A binder for this site had to satisfy mixed chemistry on a mostly helical surface, where acidic side chains and histidines lay beside leucines and aromatic rings. The target was a magnesium transporter MgtE intracellular domain-containing protein from Candidatus Woesebacteria, and the binder was a nanobody, numbered sequentially along its chain. All structures and binding effects here were calculated, and would need testing in the laboratory.

Target sequence: MSKLFYDHLITLDNLEREISKITETPEEKEEIWQIIDEMVHHRVLGCILDRLPKEHHHQFLSLFYECPYDEKILQFIEELVEDDIEDLIKKETKVFSQEILQEIFRKG

Starting nanobody: QVQLQESGGGLVQAGGSLRLSCAASGSSFNFYDMGWYRQAPGKQRELVAHSLLEEYIFYADSVKGRFTISRDNAKNTVYLQMNSLKPEDTAVYYCNAFRISASGESSQYWGQGTQVTVSS

Co-folded model of the target and the binder:
Amino acid sequence: MSKLFYDHLITLDNLEREISKITETPEEKEEIWQIIDEMVHHRVLGCILDRLPKEHHHQFLSLFYECPYDEKILQFIEELVEDDIEDLIKKETKVFSQEILQEIFRKG
Amino acid sequence: QVQLQESGGGLVQAGGSLRLSCAASGSSFNFYDMGWYRQAPGKQRELVAHSLLEEYIFYADSVKGRFTISRDNAKNTVYLQMNSLKPEDTAVYYCNAFRISASGESSQYWGQGTQVTVSS
Repeated sequence: MSKLFYDHLITLDNLEREISKITETPEEKEEIWQIIDEMVHHRVLGCILDRLPKEHHHQFLSLFYECPYDEKILQFIEELVEDDIEDLIKKETKVFSQEILQEIFRKG
Repeated sequence: QVQLQESGGGLVQAGGSLRLSCAASGSSFNFYDMGWYRQAPGKQRELVAHSLLEEYIFYADSVKGRFTISRDNAKNTVYLQMNSLKPEDTAVYYCNAFRISASGESSQYWGQGTQVTVSS
């Protein structure tokens, strides 16, 4: 079930595997994933807002909070941002995933 | 589930101030993106102010410099301080709470609204 318009751009399988190794209960795993999902949410929105012209921020946020899984949101962004926004989202979430993996190994 | 209750609306003269409150019950809203929307008669509901947690705050151009969103996590309450009010600010104001769920669905909740009327 898709929960957000960008879910298809995100691959966190390696992170999921490593988190499963260090968590002992389903409740602990769920708590960690809630935090990760919130961080991903804010990283992706920040990435978009940094590149979307300011005069379009109101409409973007309105579309997102009205129906966050609507794929028309991505179409809206792609028409207004010169960069390849899908590639930028993929890169940003890959960097984020590597940062979290680094934190897991540092504490481990 | 969170339940939202707005308060603080009323009749105020142009140039005046009001402070809206949105109290949450049933769940802590610490992890929610909180927002204020308004709907004037015959118009579509519009986003007025939004807080992506505490670090990323957005205001509509029509209210920048006049309105301030804030939170009190201990009271599970979000506020909208509205200064220098104009007749154009007349609307029903709604509180909104949004959260990403680890189970794969986002959650979104609305209050019932509070009327703000600004007389000229």

The first step combined D33Y and F98M. The nanobody's Asp33, in CDR1, had hydrogen-bonded to the target's His41, His42 and Tyr65, while Phe98, in CDR3, lay against the target's Phe64, Tyr65 and Pro68. Computed binding stayed about level, so neither mutation was kept. The nanobody shifted, bringing Tyr33 against Leu45 and Leu61, and Met98 against Leu61 and Tyr65. New packing may have offset the lost hydrogen bonds.

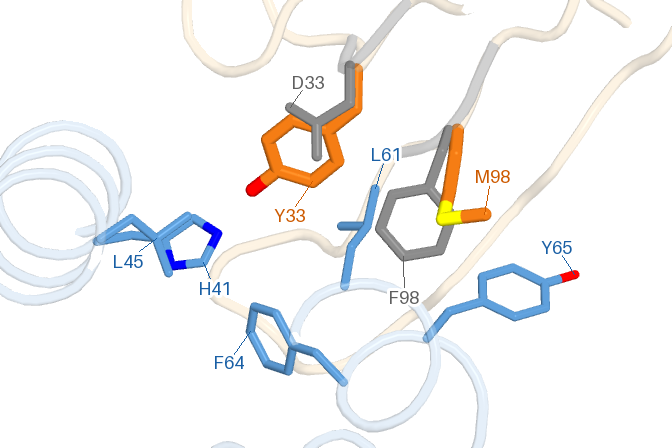
D33Y and F98M near the target's His41, Leu45, Leu61 and Tyr65, with the old binder laid onto the new pose (old side chains gray, new orange, target residues blue). Each close-up shows one of several predicted models, with close polar atoms joined by dashes; the text goes by what most predictions agree on, which may be fewer bonds.

S101Y and S106Q replaced CDR3 serines that had only grazed the target, Ser101 at Gln34 and Asp37, and Ser106 at Lys3 and Pro68. The calculation disfavored the pair. Tyr101 reached Asp37 and Gln106 reached Pro68, but the backbones of the binder's Ile100 and Ala102 lost their hydrogen bonds to Gln34, with Ala102 turning to Asp37. The added bulk probably displaced the loop.

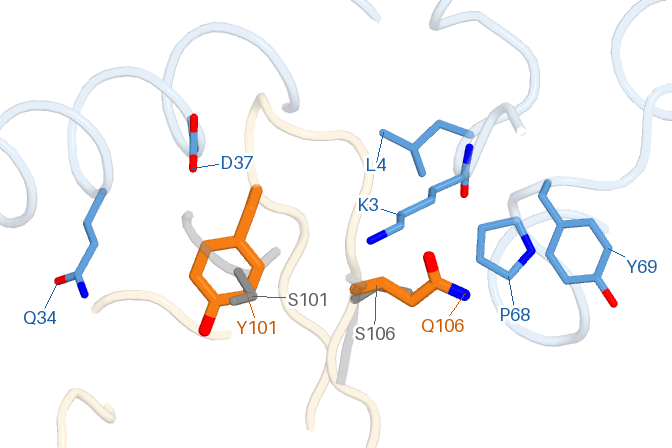
S101Y and S106Q beside the target's Lys3, Gln34, Asp37 and Pro68.

Next came N30S, at a CDR1 position with no steady contact, and F58V, whose CDR2 phenylalanine had rested on the target's His57, His58 and Leu61. This variant was more likely to bind, by the model, and became the best design so far. Ser30 stayed clear, Val58 held His57 and Leu61, and the binder's framework Ala60 now met His58. A smaller side chain may have allowed a closer approach, though the mutations were not tested separately.

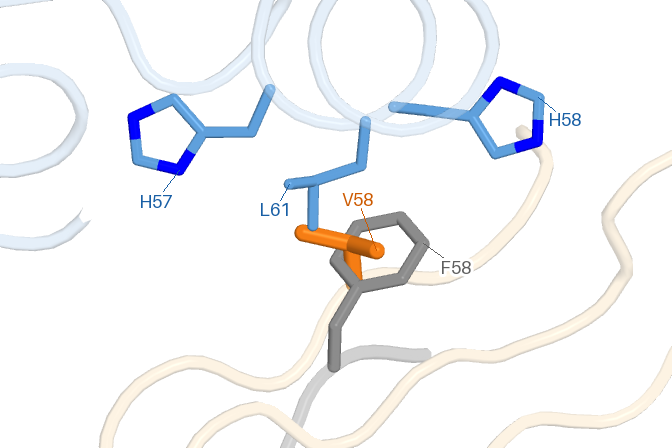
F58V with the target's His57, His58 and Leu61.

In CDR3, I100V and S103G altered an isoleucine that touched the target's Leu4 and His41, with a backbone hydrogen bond to Gln34, and a serine that brushed Asp37. Computed binding went up, and both were carried forward. Val100 kept those contacts and added Asp37, to which Gly103 made a backbone hydrogen bond. Less bulk and glycine's flexibility plausibly let the loop settle against the helix.

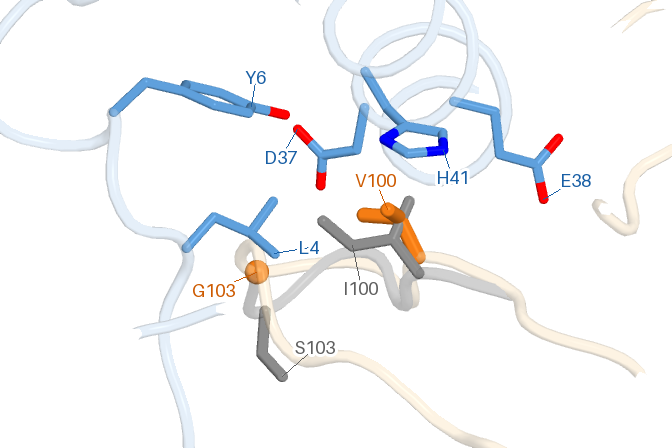
I100V and S103G near the target's Leu4, Asp37 and His41.

F98L was then paired with V100I. Phe98 had contacted the target's His41, Phe64, Tyr65 and Pro68, and Val100 its Leu4, Gln34, Asp37 and His41. The pair was expected to reduce affinity greatly. In a shifted pose, Leu98 retained only Tyr65, Ile100 moved onto the ring's former partners, and the binder's Asp33 lost its histidine bonds. Since isoleucine had been accommodated earlier, losing the ring was the likelier cause.

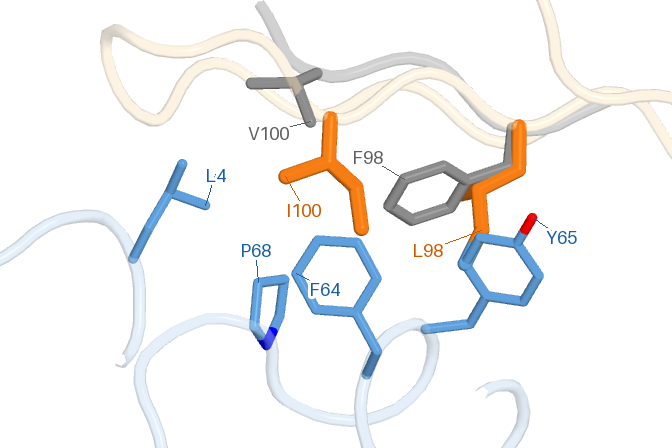
F98L and V100I near the target's Leu4, Phe64, Tyr65 and Pro68, with the old binder laid onto the new pose.

Y32L changed a CDR1 residue without lasting contacts, and L52A shortened a CDR2 leucine lying on the target's His42 and Leu45. The calculation showed no real preference, and the best design so far stood. Leu32 stayed off the target, Ala52 touched Tyr65, and the binder's Leu53 picked up Leu45, perhaps compensating for its smaller neighbor.

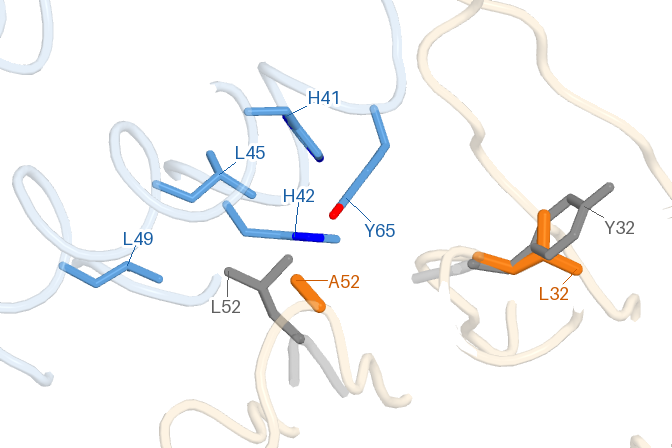
Y32L and L52A, shown with the target's His42, Leu45 and Tyr65.

D33L removed the aspartate bonded to the target's His41, His42 and Tyr65, while L53N replaced a CDR2 leucine resting on His42. By the model, this variant was far less likely to bind. No reliable pose emerged, so contacts could not explain the result, although both mutations altered partners of His42.

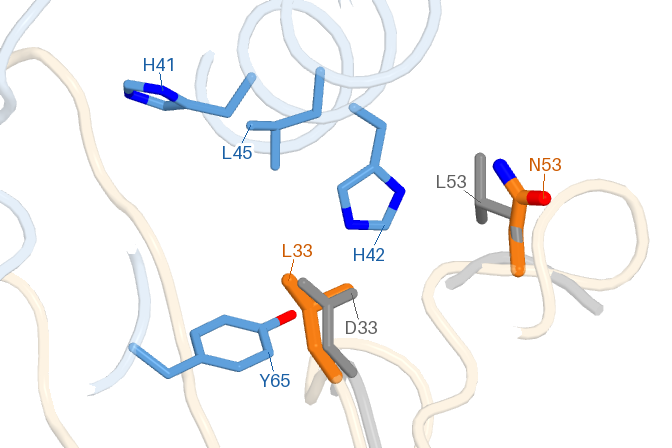
D33L and L53N, shown with the target's His41, His42, Leu45 and Tyr65.

The following step made V58T, where valine touched the target's His57 and Leu61, and S106G, where serine skimmed Ser2, Leu4 and Pro68. Predicted affinity hardly moved, and neither was adopted. Thr58, similar in shape to valine, kept its partners and added His58, while Gly106 only grazed Leu4. The binder's His50 gained a hydrogen bond to Tyr65 as Gly103 lost its bond to Asp37, possibly an even trade.

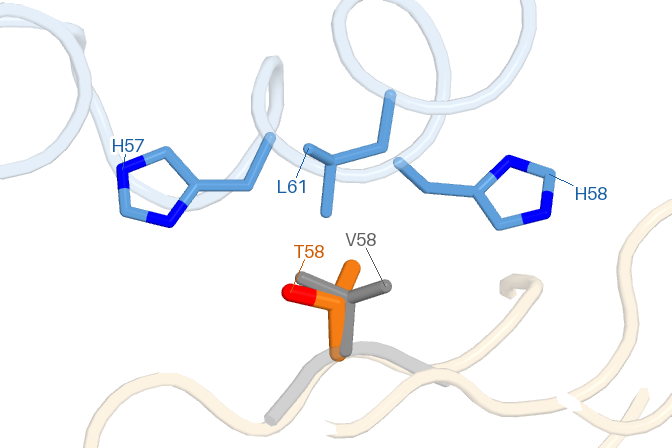
V58T beside the target's His57, His58 and Leu61.

D33F and L52V together changed the aspartate bonded to the target's His41, His42 and Tyr65 and the leucine covering His42 and Leu45. Computed binding fell steeply. The nanobody slid, placing Phe33 on Leu45 and Leu61, and Val52 on Leu49 and Leu61, while its framework Leu47 lost His58 and Leu61. Tyr33 had found similar packing without a net penalty, so the missing aspartate alone may not explain the drop.

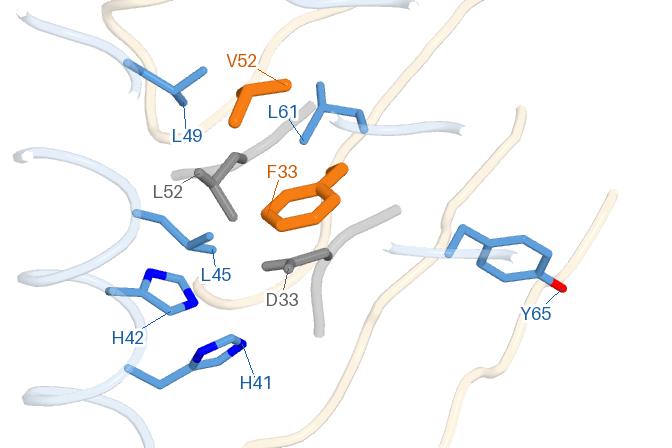
D33F and L52V among the target's His41, His42, Leu45, Leu49 and Leu61.

F98G stripped away the ring that met the target's His41, Phe64, Tyr65 and Pro68. Alongside it, R99E reversed the charge of an arginine that lay on Gln34 and formed a salt bridge with Glu38. The calculation strongly disfavored this combination and gave no dependable pose. Lost packing and repulsion from Glu38 were both plausible causes.

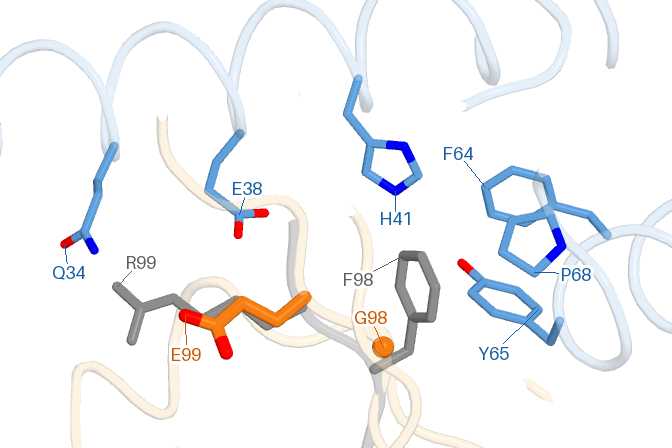
F98G and R99E, shown with the target's Gln34, Glu38, Phe64 and Tyr65.

Another step joined D33L with A102S. Asp33 had bonded to the target's histidine pair and Tyr65, and Ala102 had held Gln34 through packing and a backbone hydrogen bond. A large reduction in affinity was expected. Ser102 hydrogen-bonded to Asp37 and His41, but Leu33 made only faint contact with Leu45 and Phe64, and the binder's Leu47 lost its backbone bond to His58. Leucine apparently supplied neither aspartate's polar bonds nor tyrosine's packing.

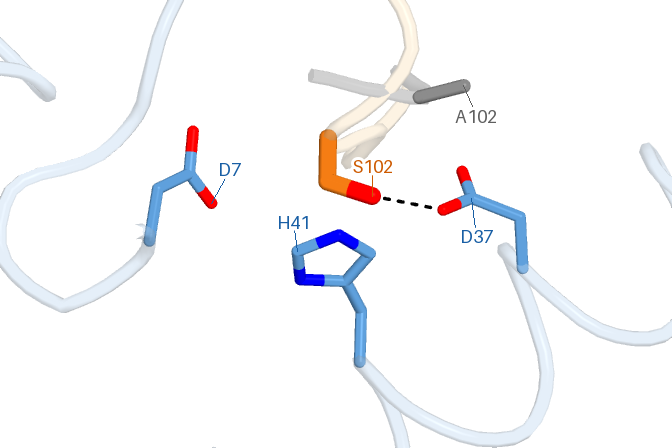
A102S near the target's Asp7, Asp37 and His41, with the old binder laid onto the new pose.

F31W and R99K both involved the target's Glu38, which touched Phe31 in CDR1 and formed the salt bridge with Arg99. The variant was about as likely to bind, by the model, and was set aside. Trp31 extended to Met39, while Lys99 kept Gln34 without the salt bridge. That bridge thus seemed dispensable, at least with a larger ring nearby and the positive charge preserved.

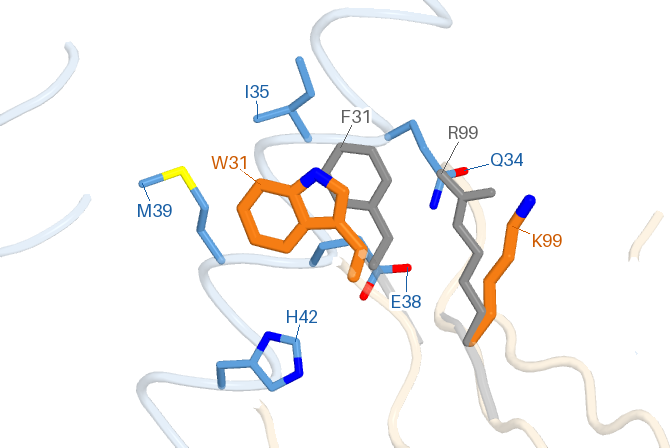
F31W and R99K around the target's Gln34, Glu38 and Met39.

F31P replaced the same ring on the target's Glu38, and H50Q changed a CDR2 histidine lying against Tyr65. The calculation favored the pair, making this the best design so far. Pro31 scarcely reached Glu38, whereas Gln50 contacted both Leu61 and Tyr65. Flexible glutamine may have fitted better, or proline may have stiffened CDR1; their contributions could not be separated.

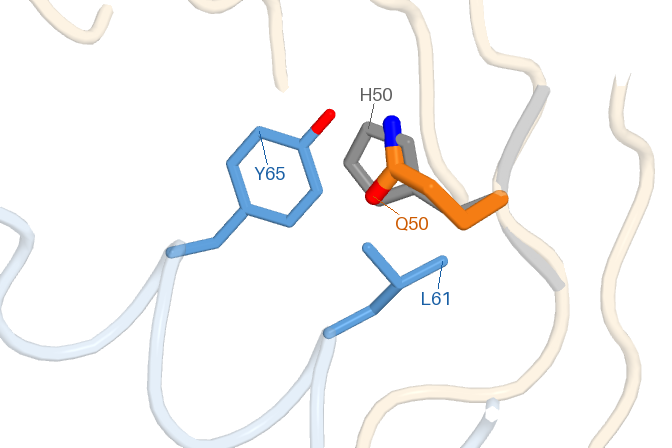
H50Q with the target's Leu61 and Tyr65.

Within CDR2, L52E put a charge where leucine met the target's His42 and Leu45. Y56L removed a tyrosine that covered Gly46 and Leu49 and hydrogen-bonded to Asp50. Computed binding went down sharply. Glu52 kept the leucine's partners, but Leu56 retained only Leu49. A carboxylate against nonpolar Leu45 was probably costly, as was losing the tyrosine's flat ring and hydroxyl.

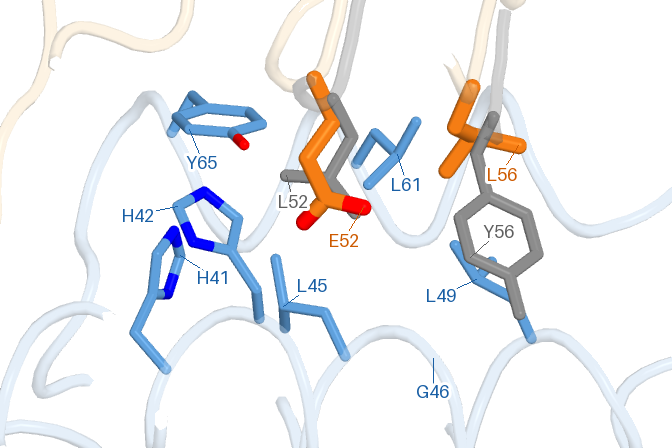
L52E and Y56L near the target's His42, Leu45, Gly46 and Leu49.

S101N and G104A enlarged CDR3 residues at the interface's edge, where Ser101 brushed the target's Gln34 and Asp37, and Gly104 its Lys3, Leu4 and Asp37. Expected affinity was essentially unchanged, and neither was retained. Both new side chains remained in glancing contact, and the binder's Glu105 left Lys3. These positions seemed to tolerate modest growth without gaining from it.

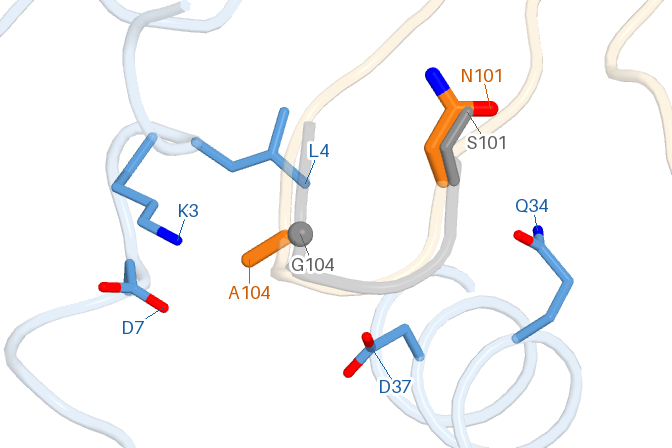
S101N and G104A beside the target's Lys3, Leu4, Gln34 and Asp37.

F98E substituted an acid for the ring against the target's His41, Phe64, Tyr65 and Pro68, and S106H replaced a serine just reaching Pro68. The model made this variant less likely to bind. The pose moved, both new residues lay on Tyr65, and the binder lost the Asp33 bonds to His41 and His42 and the Leu47 backbone bond to His58. Glutamate was presumably a poor match for this largely nonpolar patch.

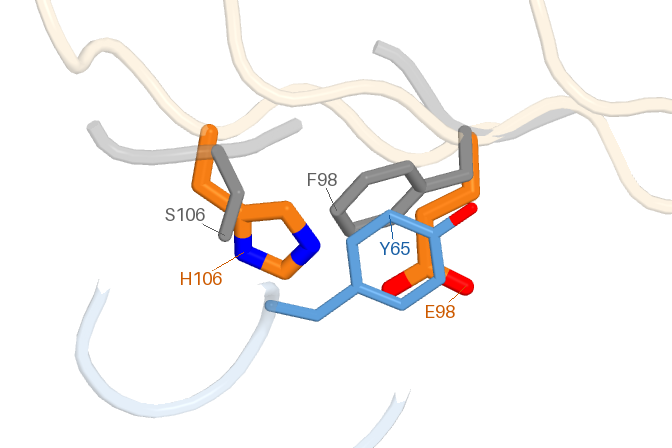
F98E and S106H at the target's Tyr65, with the old binder laid onto the new pose.

The best design overall carried N30S, F31P, H50Q, F58V, I100V and S103G. It had a confidently modelled interface and was strongly favored over the start by the calculation.

Final nanobody: QVQLQESGGGLVQAGGSLRLSCAASGSSFSPYDMGWYRQAPGKQRELVAQSLLEEYIVYADSVKGRFTISRDNAKNTVYLQMNSLKPEDTAVYYCNAFRVSAGGESSQYWGQGTQVTVSS

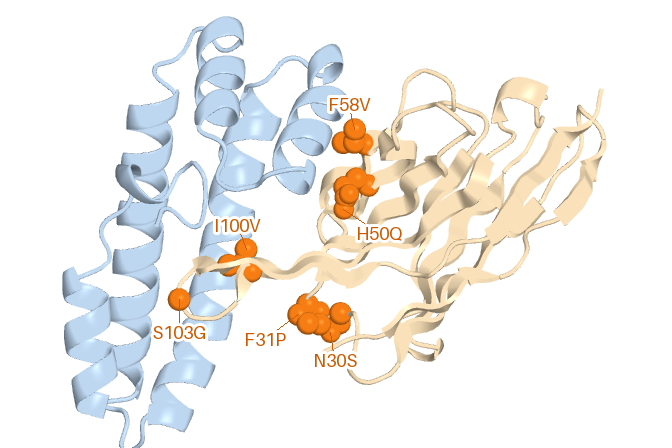
The whole final complex, with the target pale blue, the binder pale orange and side chains that differ from the start as orange spheres.

For this target, the predictions favored a polar center flanked by close packing. Binder Asp33 supplied hydrogen bonds to His41, His42 and Tyr65, and Phe98 set an aromatic ring against Phe64, Tyr65 and Pro68. Only Tyr33 with Met98 replaced them without a predicted loss, in a different pose. Along CDR2, the preferred design had Gln50 on Leu61 and Tyr65, leucines at 52 and 53 on His42, Tyr56 reaching Leu49 and Asp50, and a compact residue at 58, with framework Leu47 and Ala60 meeting His58. In CDR3, it kept a positive charge at 99 near Glu38, and small residues at 100, 102 and 103 whose backbones bonded to Gln34 and Asp37.

With the caveat that every mutation was tested in a pair, the predictions argued against leucine or phenylalanine at binder position 33, leucine or glycine at 98, acids at 52, 98 or 99, loss of Leu53 or Tyr56, and bulky residues at 101 and 106 together.